# Side-chain recognition between a minibinder and a DUF309 protein

The target was a DUF309 domain-containing protein from Ignavibacteria, and the sequence used may represent a single domain of it.

Target sequence: MFKQIEEGVKLFNEHDFFAAHDFFENLWMNAESSDRLFFQGMLQISVGGYHLLNQNYKGSLSQYKKGTEKLTNYLPDYKGIQLDILLQKIDNIIQDLEIYFSQGKIEITSNKIPKIEKI

Starting minibinder, 86 residues: MAKKKKKDIDDLTEEELKEHKKDVLELEEFSIKQYKIEIKKTKKLLKILKSSGGDNEELIKVLEKRLKKLKRRKKKRIKFYANEKQ

The predicted pose of the binder on its target:
């Protein structure tokens, strides 16, 4: 279970989000139906992180929302990782991005990007 | 069975499947765009290294191998994107 995603988790936690997205995209393209939304969700939060680091806040917000929505189907944990913690922390970033677009007062930083935690 | 929610890809309604297909195409467009950017960056660096007159043979070999890999991966994504649009 975790062995299947281990490299993608490592890349995500290193903030190598292009490589993480590419890893999860490959798993997604070959996934069984039960796992397809999980891998797409992991792929989308990786793209969300990529956009955040490149100050594309619109792209980041869009992908984080779409990815977390899909990952709620696999709560609280799946394939050896703690999704509940991950999604809670990404939701905090989503809230910051929404405040940014409504008010423009908040500085968006990448230091809130969570690490994916093993069980 | 209790771990996995009932919402896998086979459980999607017609409306959810339509939105899912839109998301898939969007992600493929992102990936193709990023490969194009990386290819362009690698080509620019190769041009600089080849014109510099320095001893860059080993780095040039590494980057040419990387460029070939990037082009191959981009082509695979374009084919996948085309199939998904049908």

The site was largely helical. Target Phe18, His21, Val47, Tyr50 and His51 formed a mostly aromatic patch, while Trp28, Leu37 and Leu43 offered further nonpolar surface. Its polar features included acidic Asp22 and Glu25, basic Lys66 and Lys70, and Ser33, Gln40, Gln44 and Asn73.

Nothing was measured in a laboratory, and every structure and outcome came from computational prediction. Each step mutated the binder and was compared with the baseline, the best design up to that point.

## 1. Phe30 to Val, Lys76 to Leu

Binder Phe30, in the first helix, packed against target His21, Val47, Tyr50 and His51. Lys76, in the second helix, grazed target Asn26 and Met29. With both mutations the modelled interface deteriorated. Val30 scarcely reached target Val47 and His51, and Leu76 had no steady partner. Lost ring packing was the likelier cause, although neither mutation was tested alone.

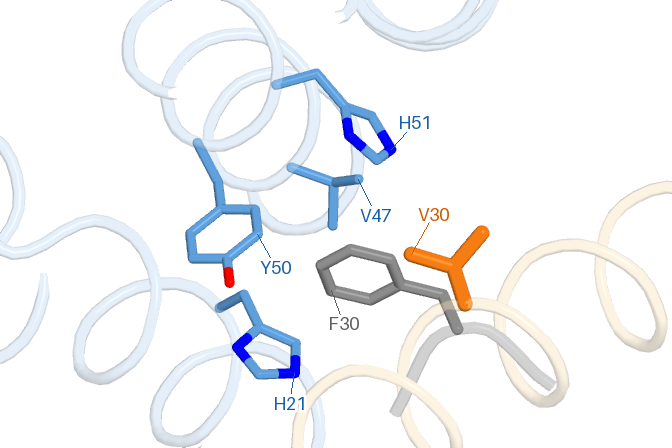
Phe30 to Val beside target His21, Val47, Tyr50 and His51, with the old side chain gray, the new one orange and target residues blue. Throughout, dashed lines are the polar contacts of just the one model drawn; a bond that most other predictions lack is treated as absent in the text.

## 2. Lys4 to Leu

Binder Lys4, in the N-terminal loop, had no steady contact with the target. Its replacement was predicted to be harmless but brought no gain, so it was not kept. Leucine found no partner either, suggesting that this side chain lay outside the interface.

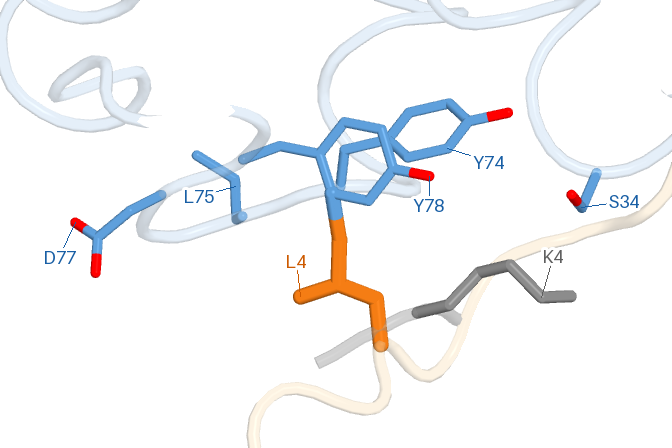
Lys4 to Leu near target Tyr74, Leu75, Asp77 and Tyr78.

## 3. Lys5 to Arg, Leu27 to Tyr

Binder Lys5 brushed target Asn73 from the loop, while Leu27, in the first helix, lay against target Gln40, Leu43 and Gln44. The pair was predicted to be harmful. Arg5 remained peripheral, whereas Tyr27 kept leucine's partners and also reached target Glu25 and Trp28. The ring may have been too bulky for this space, despite its wider contact.

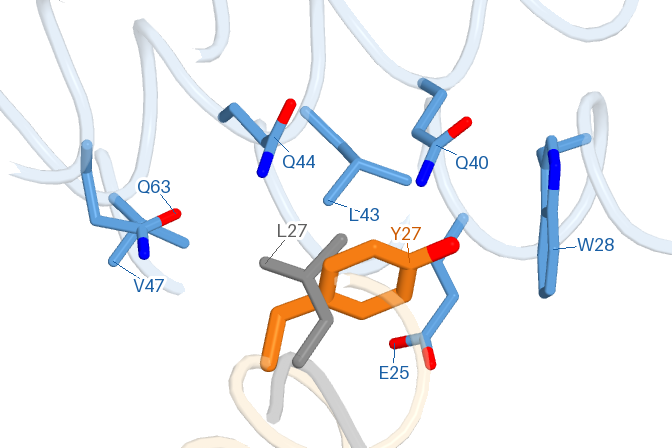
Leu27 to Tyr among target Glu25, Trp28, Gln40, Leu43 and Gln44.

## 4. Ile9 to Gly

Binder Ile9, in the loop, packed against target Ser33 and Arg36 and formed a backbone-to-backbone hydrogen bond with Ser33. The modelled interface deteriorated, and the variant could not be placed with confidence. Glycine removes side-chain packing and loosens the backbone, either of which could have freed the loop.

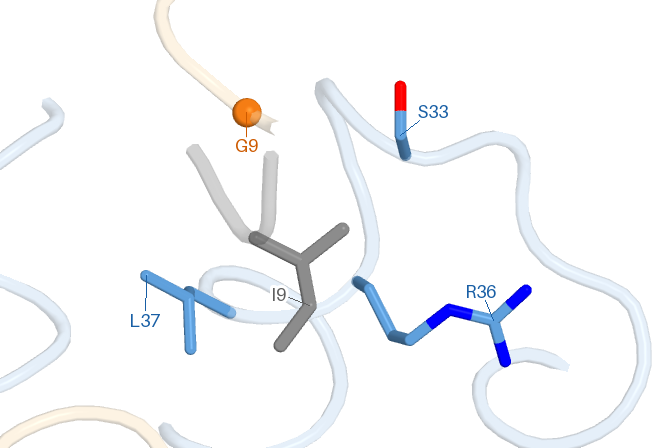
Ile9 to Gly, with the variant laid onto the earlier pose beside target Ser33, Arg36 and Leu37.

## 5. Lys6 to Gly, Lys7 to Arg

In the same loop, binder Lys6 lacked a steady partner and Lys7 rested on target Asn73. The modelled interface improved, and this variant became the baseline. Gly6 made a backbone-to-backbone hydrogen bond with target Asn73. Arg7 packed against target Leu37 and Asn73 and made a hydrogen bond through its backbone to Tyr74. Binder Lys5 also engaged target Asp77 and Tyr78. Glycine's flexibility and arginine's reach may together have let the loop settle.

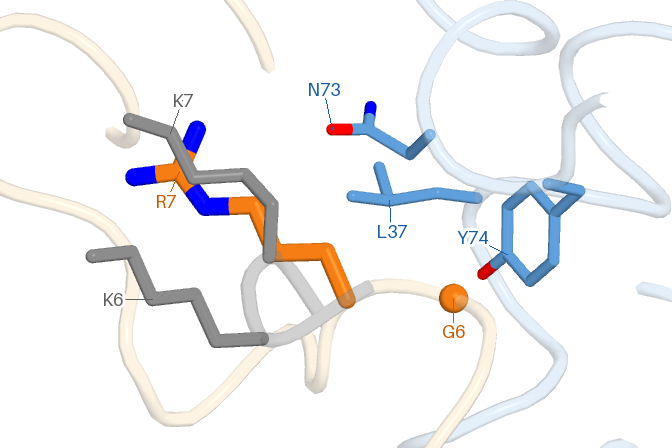
Lys6 to Gly and Lys7 to Arg beside target Leu37, Asn73 and Tyr74.

## 6. Lys5 to Arg, Phe30 to Met

Binder Lys5 now formed a salt bridge and a hydrogen bond with target Asp77 and packed on Tyr78, while Phe30 occupied the aromatic patch. These mutations proved harmful in the prediction. Arg5 lost the salt bridge, and Met30 retained target His21 and Val47 but not Tyr50 or His51. A flexible chain probably substituted poorly for a flat ring, though either loss could have mattered.

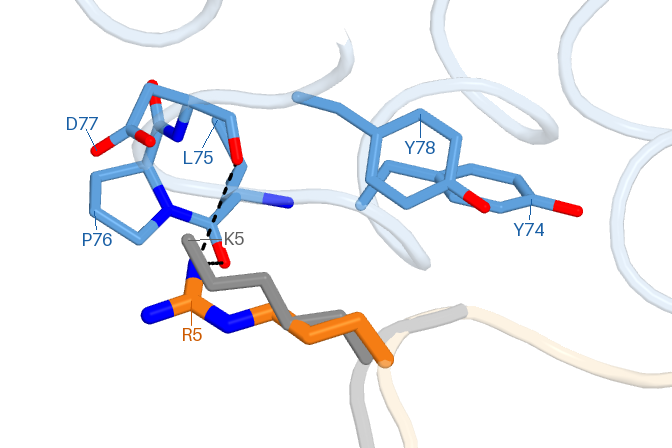
Lys5 to Arg near target Asp77 and Tyr78.

## 7. His20 to Tyr

Binder His20, in the first helix, hydrogen-bonded to target Gln40. The mutation was predicted to be helpful and joined the baseline. Tyr20 packed against target Leu37 and Gln40 and hydrogen-bonded to Trp28, while binder Asp23 and Glu26 gained hydrogen bonds to target Gln44 and Gln63, respectively. A larger ring with a polar tip apparently suited this mixed surface.

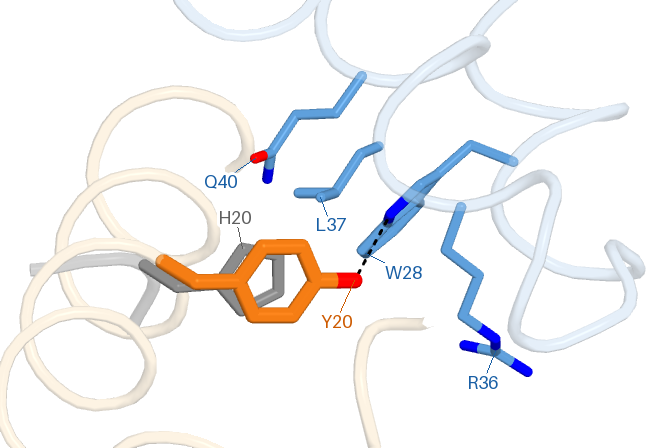
His20 to Tyr among target Trp28, Arg36, Leu37 and Gln40.

## 8. Asp8 to Glu, Gln34 to Glu

Binder Asp8 lay against target Ser33 and Ser34, hydrogen-bonding to the former. Gln34, in the first helix, touched target Phe18 and hydrogen-bonded to Tyr50. The result was a poorer modelled interface. Both glutamates preserved these contacts, but binder Lys5 lost its salt bridge and Arg7 its backbone bond to the target. A shifted loop, or a charge placed against aromatic rings, may have been responsible.

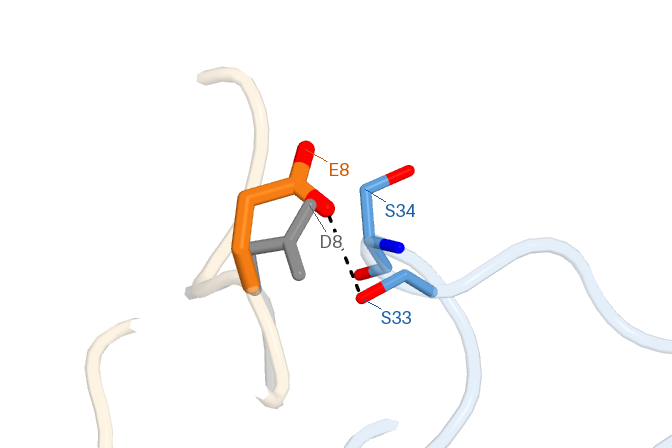
Asp8 to Glu beside target Ser33 and Ser34.

## 9. Gly6 to Val, Glu38 to Tyr

Binder Gly6 was bonded to the backbone of target Asn73, and Glu38, in the first helix, rested on target Phe18. Together the mutations were predicted to be harmful. Tyr38 still touched Phe18 and Val6 still bonded to Asn73, but binder Lys5 left target Asp77 and Tyr78. Branched valine may have restricted a loop conformation that glycine allowed.

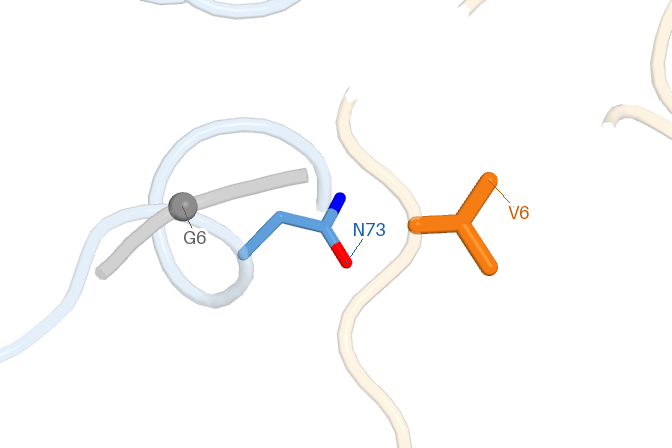
Gly6 to Val beside target Asn73, with the old binder laid onto the new pose.

## 10. Asp8 to Ser, Asp23 to Gln

Binder Asp8 contacted target Ser33 and Ser34. Asp23, in the first helix, formed salt bridges with target Lys66 and Lys70 and a hydrogen bond with Gln44. The modelled interface held steady, leaving the baseline in place. Ser8 kept the bond to target Ser33, and Gln23 hydrogen-bonded to target Gln44 and Lys70. Neither negative charge appeared essential.

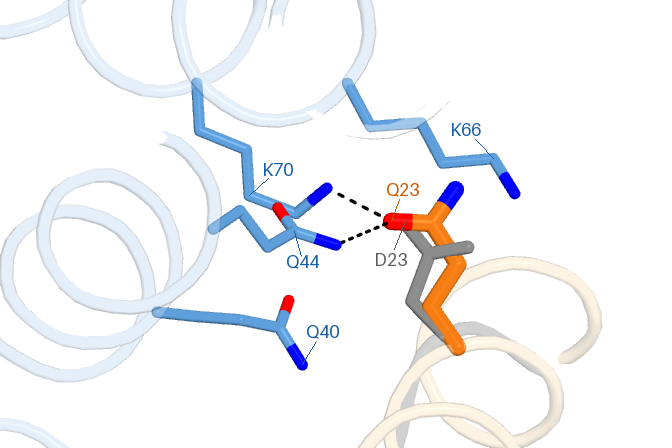
Asp23 to Gln among target Gln40, Gln44, Lys66 and Lys70.

## 11. Tyr20 to Arg, Phe30 to Pro

Binder Tyr20 engaged target Trp28, Leu37 and Gln40, and Phe30 covered the patch around target Val47. The modelled interface deteriorated sharply, and no reliable arrangement of the complex emerged. Both rings were removed at once, and proline, which lacks a backbone amide hydrogen, probably also disrupted the helix.

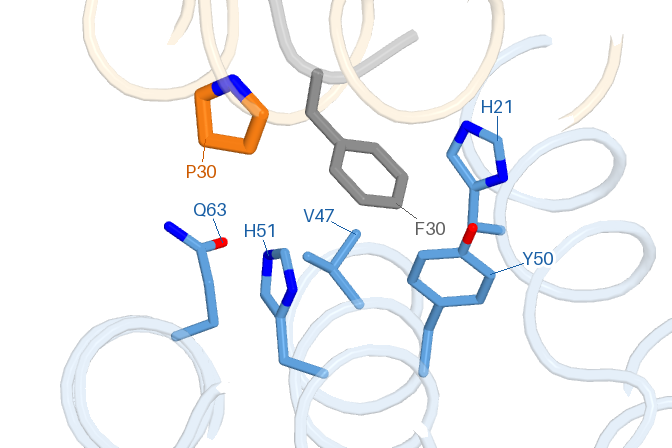
Phe30 to Pro with target His21, Val47, Tyr50 and His51.

## 12. Ile9 to Tyr, Phe30 to His

Binder Ile9 packed against target Ser33, Arg36 and Leu37, while Phe30 lay in the aromatic patch. This combination was predicted to be very harmful. Tyr9 kept isoleucine's contacts, but His30 held only target Tyr50, and binder Tyr20 lost its bond to target Trp28. The smaller, more polar histidine ring was the likelier cause, although a bulkier residue 9 may have contributed.

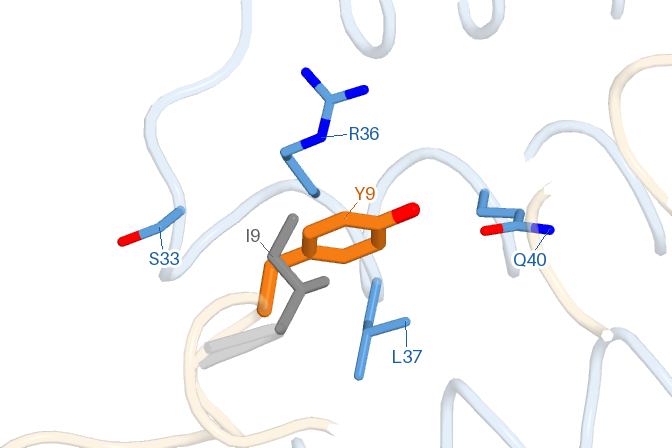
Ile9 to Tyr beside target Ser33, Arg36, Leu37 and Gln40.

## 13. Leu27 to Asn, Phe30 to Trp

Binder Leu27 touched target Gln40, Leu43 and Gln44, one helical turn from Phe30 and its aromatic patch. The changes were neutral in the prediction and were not adopted. Asn27 hydrogen-bonded to target Gln40, Gln44 and Gln63, while Trp30 kept phenylalanine's partners and added target Phe18. Both seemed to suit their surroundings, though a gain at one could have masked a loss at the other.

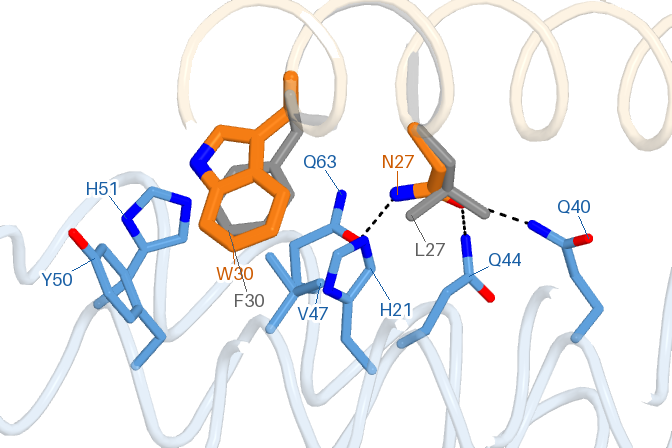
Leu27 to Asn and Phe30 to Trp among target His21, Gln40, Gln44, Val47, Tyr50, His51 and Gln63.

## 14. Phe30 to Tyr

This mutation added only a hydroxyl to the binder ring lying against target His21, Val47, Tyr50 and His51. The modelled interface deteriorated markedly. Tyr30 kept the same partners, and although binder Asp23 lost its bond to target Gln44, the contacts did not explain so large an effect. Burial of the hydroxyl without a hydrogen-bond partner was one possibility.

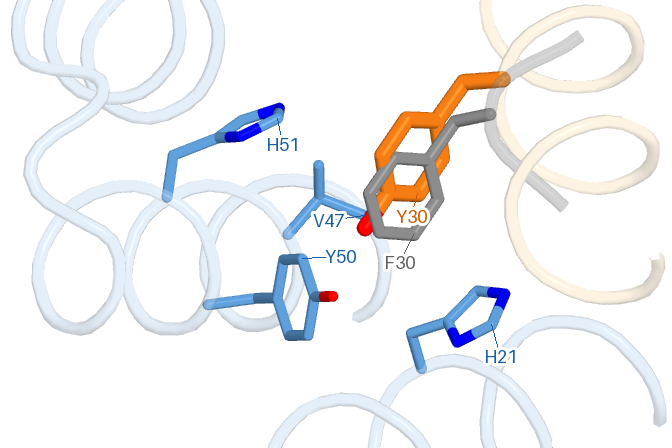
Phe30 to Tyr among target His21, Val47, Tyr50 and His51.

## 15. Val24 to Thr, Gln34 to Ala

In the first helix, binder Val24 packed on target Trp28, while Gln34 touched target Phe18 and hydrogen-bonded to Tyr50. The modelled interface improved, and both mutations entered the baseline. Thr24 retained the packing and added a hydrogen bond to target Gln40. Ala34 kept only Phe18, and binder Ser31 gained a bond to target His21. Threonine's hydroxyl on a valine-like shape, or alanine's small size and helix preference, could have accounted for the gain.

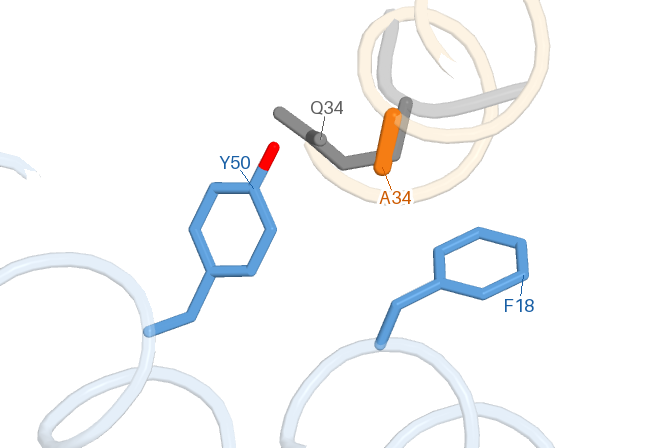
Gln34 to Ala beside target Phe18 and Tyr50.

## 16. Ile9 to Val, Leu12 to Phe

In the loop, binder Ile9 contacted target Ser33, Arg36 and Leu37, and Leu12 just reached Leu37. The pair was predicted to be harmless, without displacing the baseline. Val9 kept its backbone bond but lost target Leu37, which Phe12 now packed against. One contact may have compensated for the other.

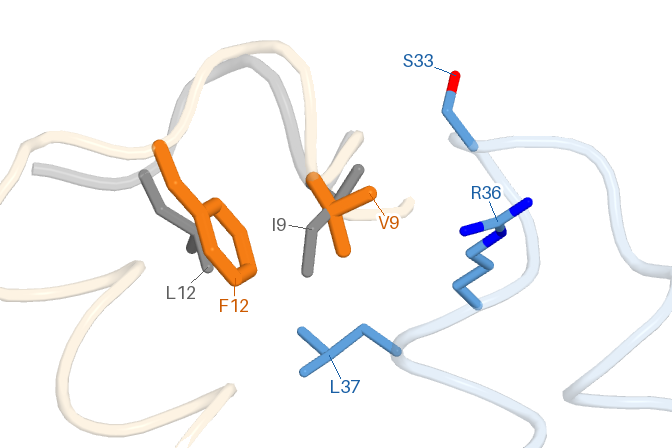
Ile9 to Val and Leu12 to Phe beside target Ser33, Arg36 and Leu37.

## 17. Lys4 to Tyr, Asp23 to Ala

Binder Lys4 skimmed target Leu75, and Asp23 bonded to target Gln44, Lys66 and Lys70. Little changed in the quality of the modelled interface, and the baseline stood. Tyr4 had no steady partner, and Ala23 gave up the salt bridges and the hydrogen bond. Those bridges probably contributed little, as is common where water competes for charged groups.

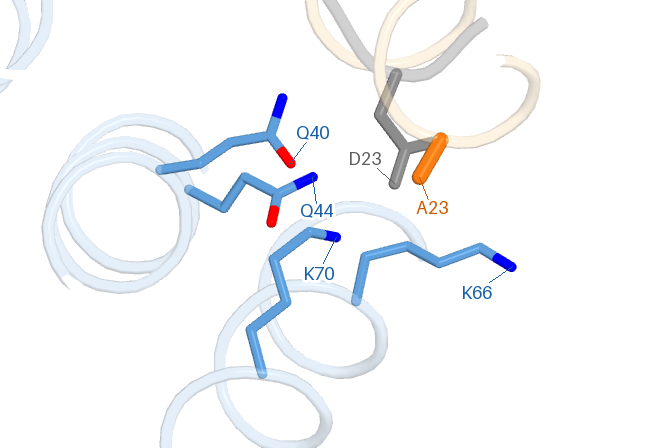
Asp23 to Ala near target Gln40, Gln44, Lys66 and Lys70.

## 18. Asp10 to Glu, Leu27 to Ala

Binder Asp10 lightly touched target Ser33 from the loop, while Leu27 packed against target Gln40, Leu43 and Gln44. The prediction marked these mutations as harmful. Glu10 rested on Ser33, but Ala27 made only glancing contact with target Glu25 and Leu43. Alanine probably left a gap, offering neither leucine's packing nor asparagine's hydrogen bonds.

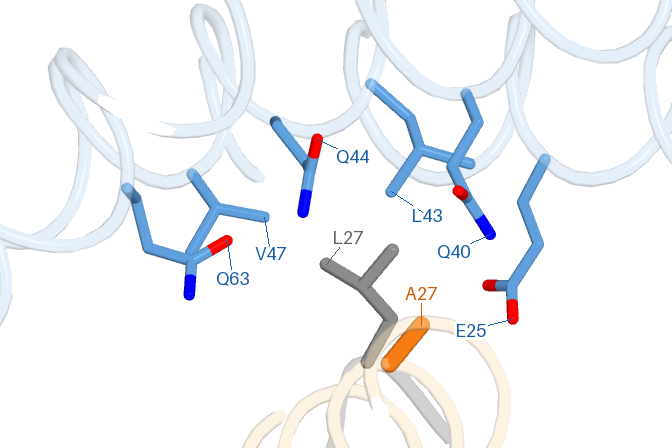
Leu27 to Ala among target Glu25, Gln40, Leu43 and Gln44.

## 19. Asp8 to Gly, Leu12 to Ile

Binder Asp8 contacted target Ser33 and Ser34, and Leu12 grazed target Leu37. The modelled interface neither improved nor deteriorated, so the baseline remained. Gly8 lost its hydrogen bond to Ser33, but binder Asp10 formed one, perhaps in compensation. Ile12 stayed peripheral.

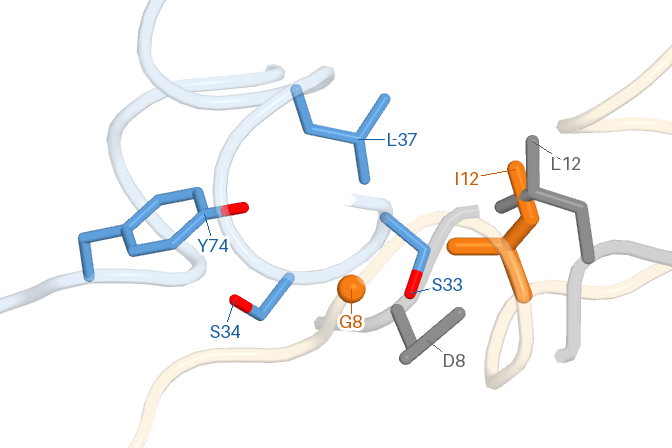
Asp8 to Gly and Leu12 to Ile near target Ser33, Ser34, Leu37 and Tyr74.

## The resulting design

The best design came from step 15 and carried Lys6 to Gly, Lys7 to Arg, His20 to Tyr, Val24 to Thr and Gln34 to Ala. Its interface was predicted with confidence and was far better than the starting one.

Final sequence: MAKKKGRDIDDLTEEELKEYKKDTLELEEFSIKAYKIEIKKTKKLLKILKSSGGDNEELIKVLEKRLKKLKRRKKKRIKFYANEKQ

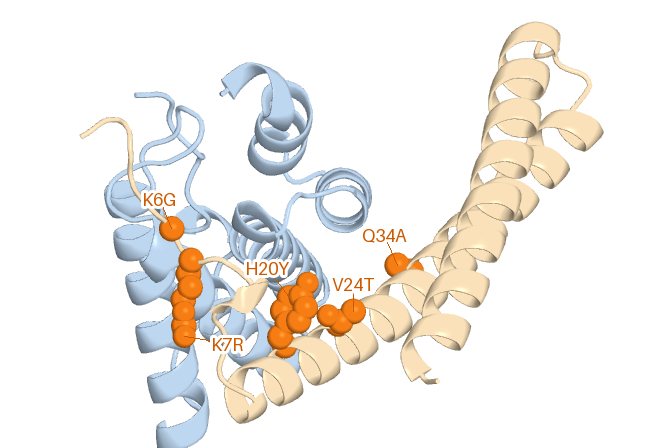
The whole final complex, with the target pale blue, the binder pale orange and side chains that differ from the start as orange spheres.

## What the target favored

The predictions favored a first helix presenting a large, mainly nonpolar ring at binder position 30. Phenylalanine served, and tryptophan was tolerated alongside Asn27. Tyrosine was strongly disfavored there, and every variant carrying valine, methionine, histidine or proline also fared worse. Position 20 favored tyrosine, reaching target Trp28, Leu37 and Gln40. Position 27 appeared to need a medium-sized side chain such as leucine, rather than alanine or tyrosine. Thr24 and Ala34 were favored as a pair.

In the binder's loop, the predictions favored Gly6 with Arg7 beside target Asn73, and a branched nonpolar residue at position 9, where glycine was harmful. Positions 4, 12 and 23 were permissive, and position 8 accepted smaller residues. Binder Arg73 and Arg77 paired with the target's Asp22 and Glu25 patch, and Phe80 covered target Trp28 and Met29, but these were never varied. Overall, the predictions favored well-fitted packing and an anchored loop over simply adding bulk or charge.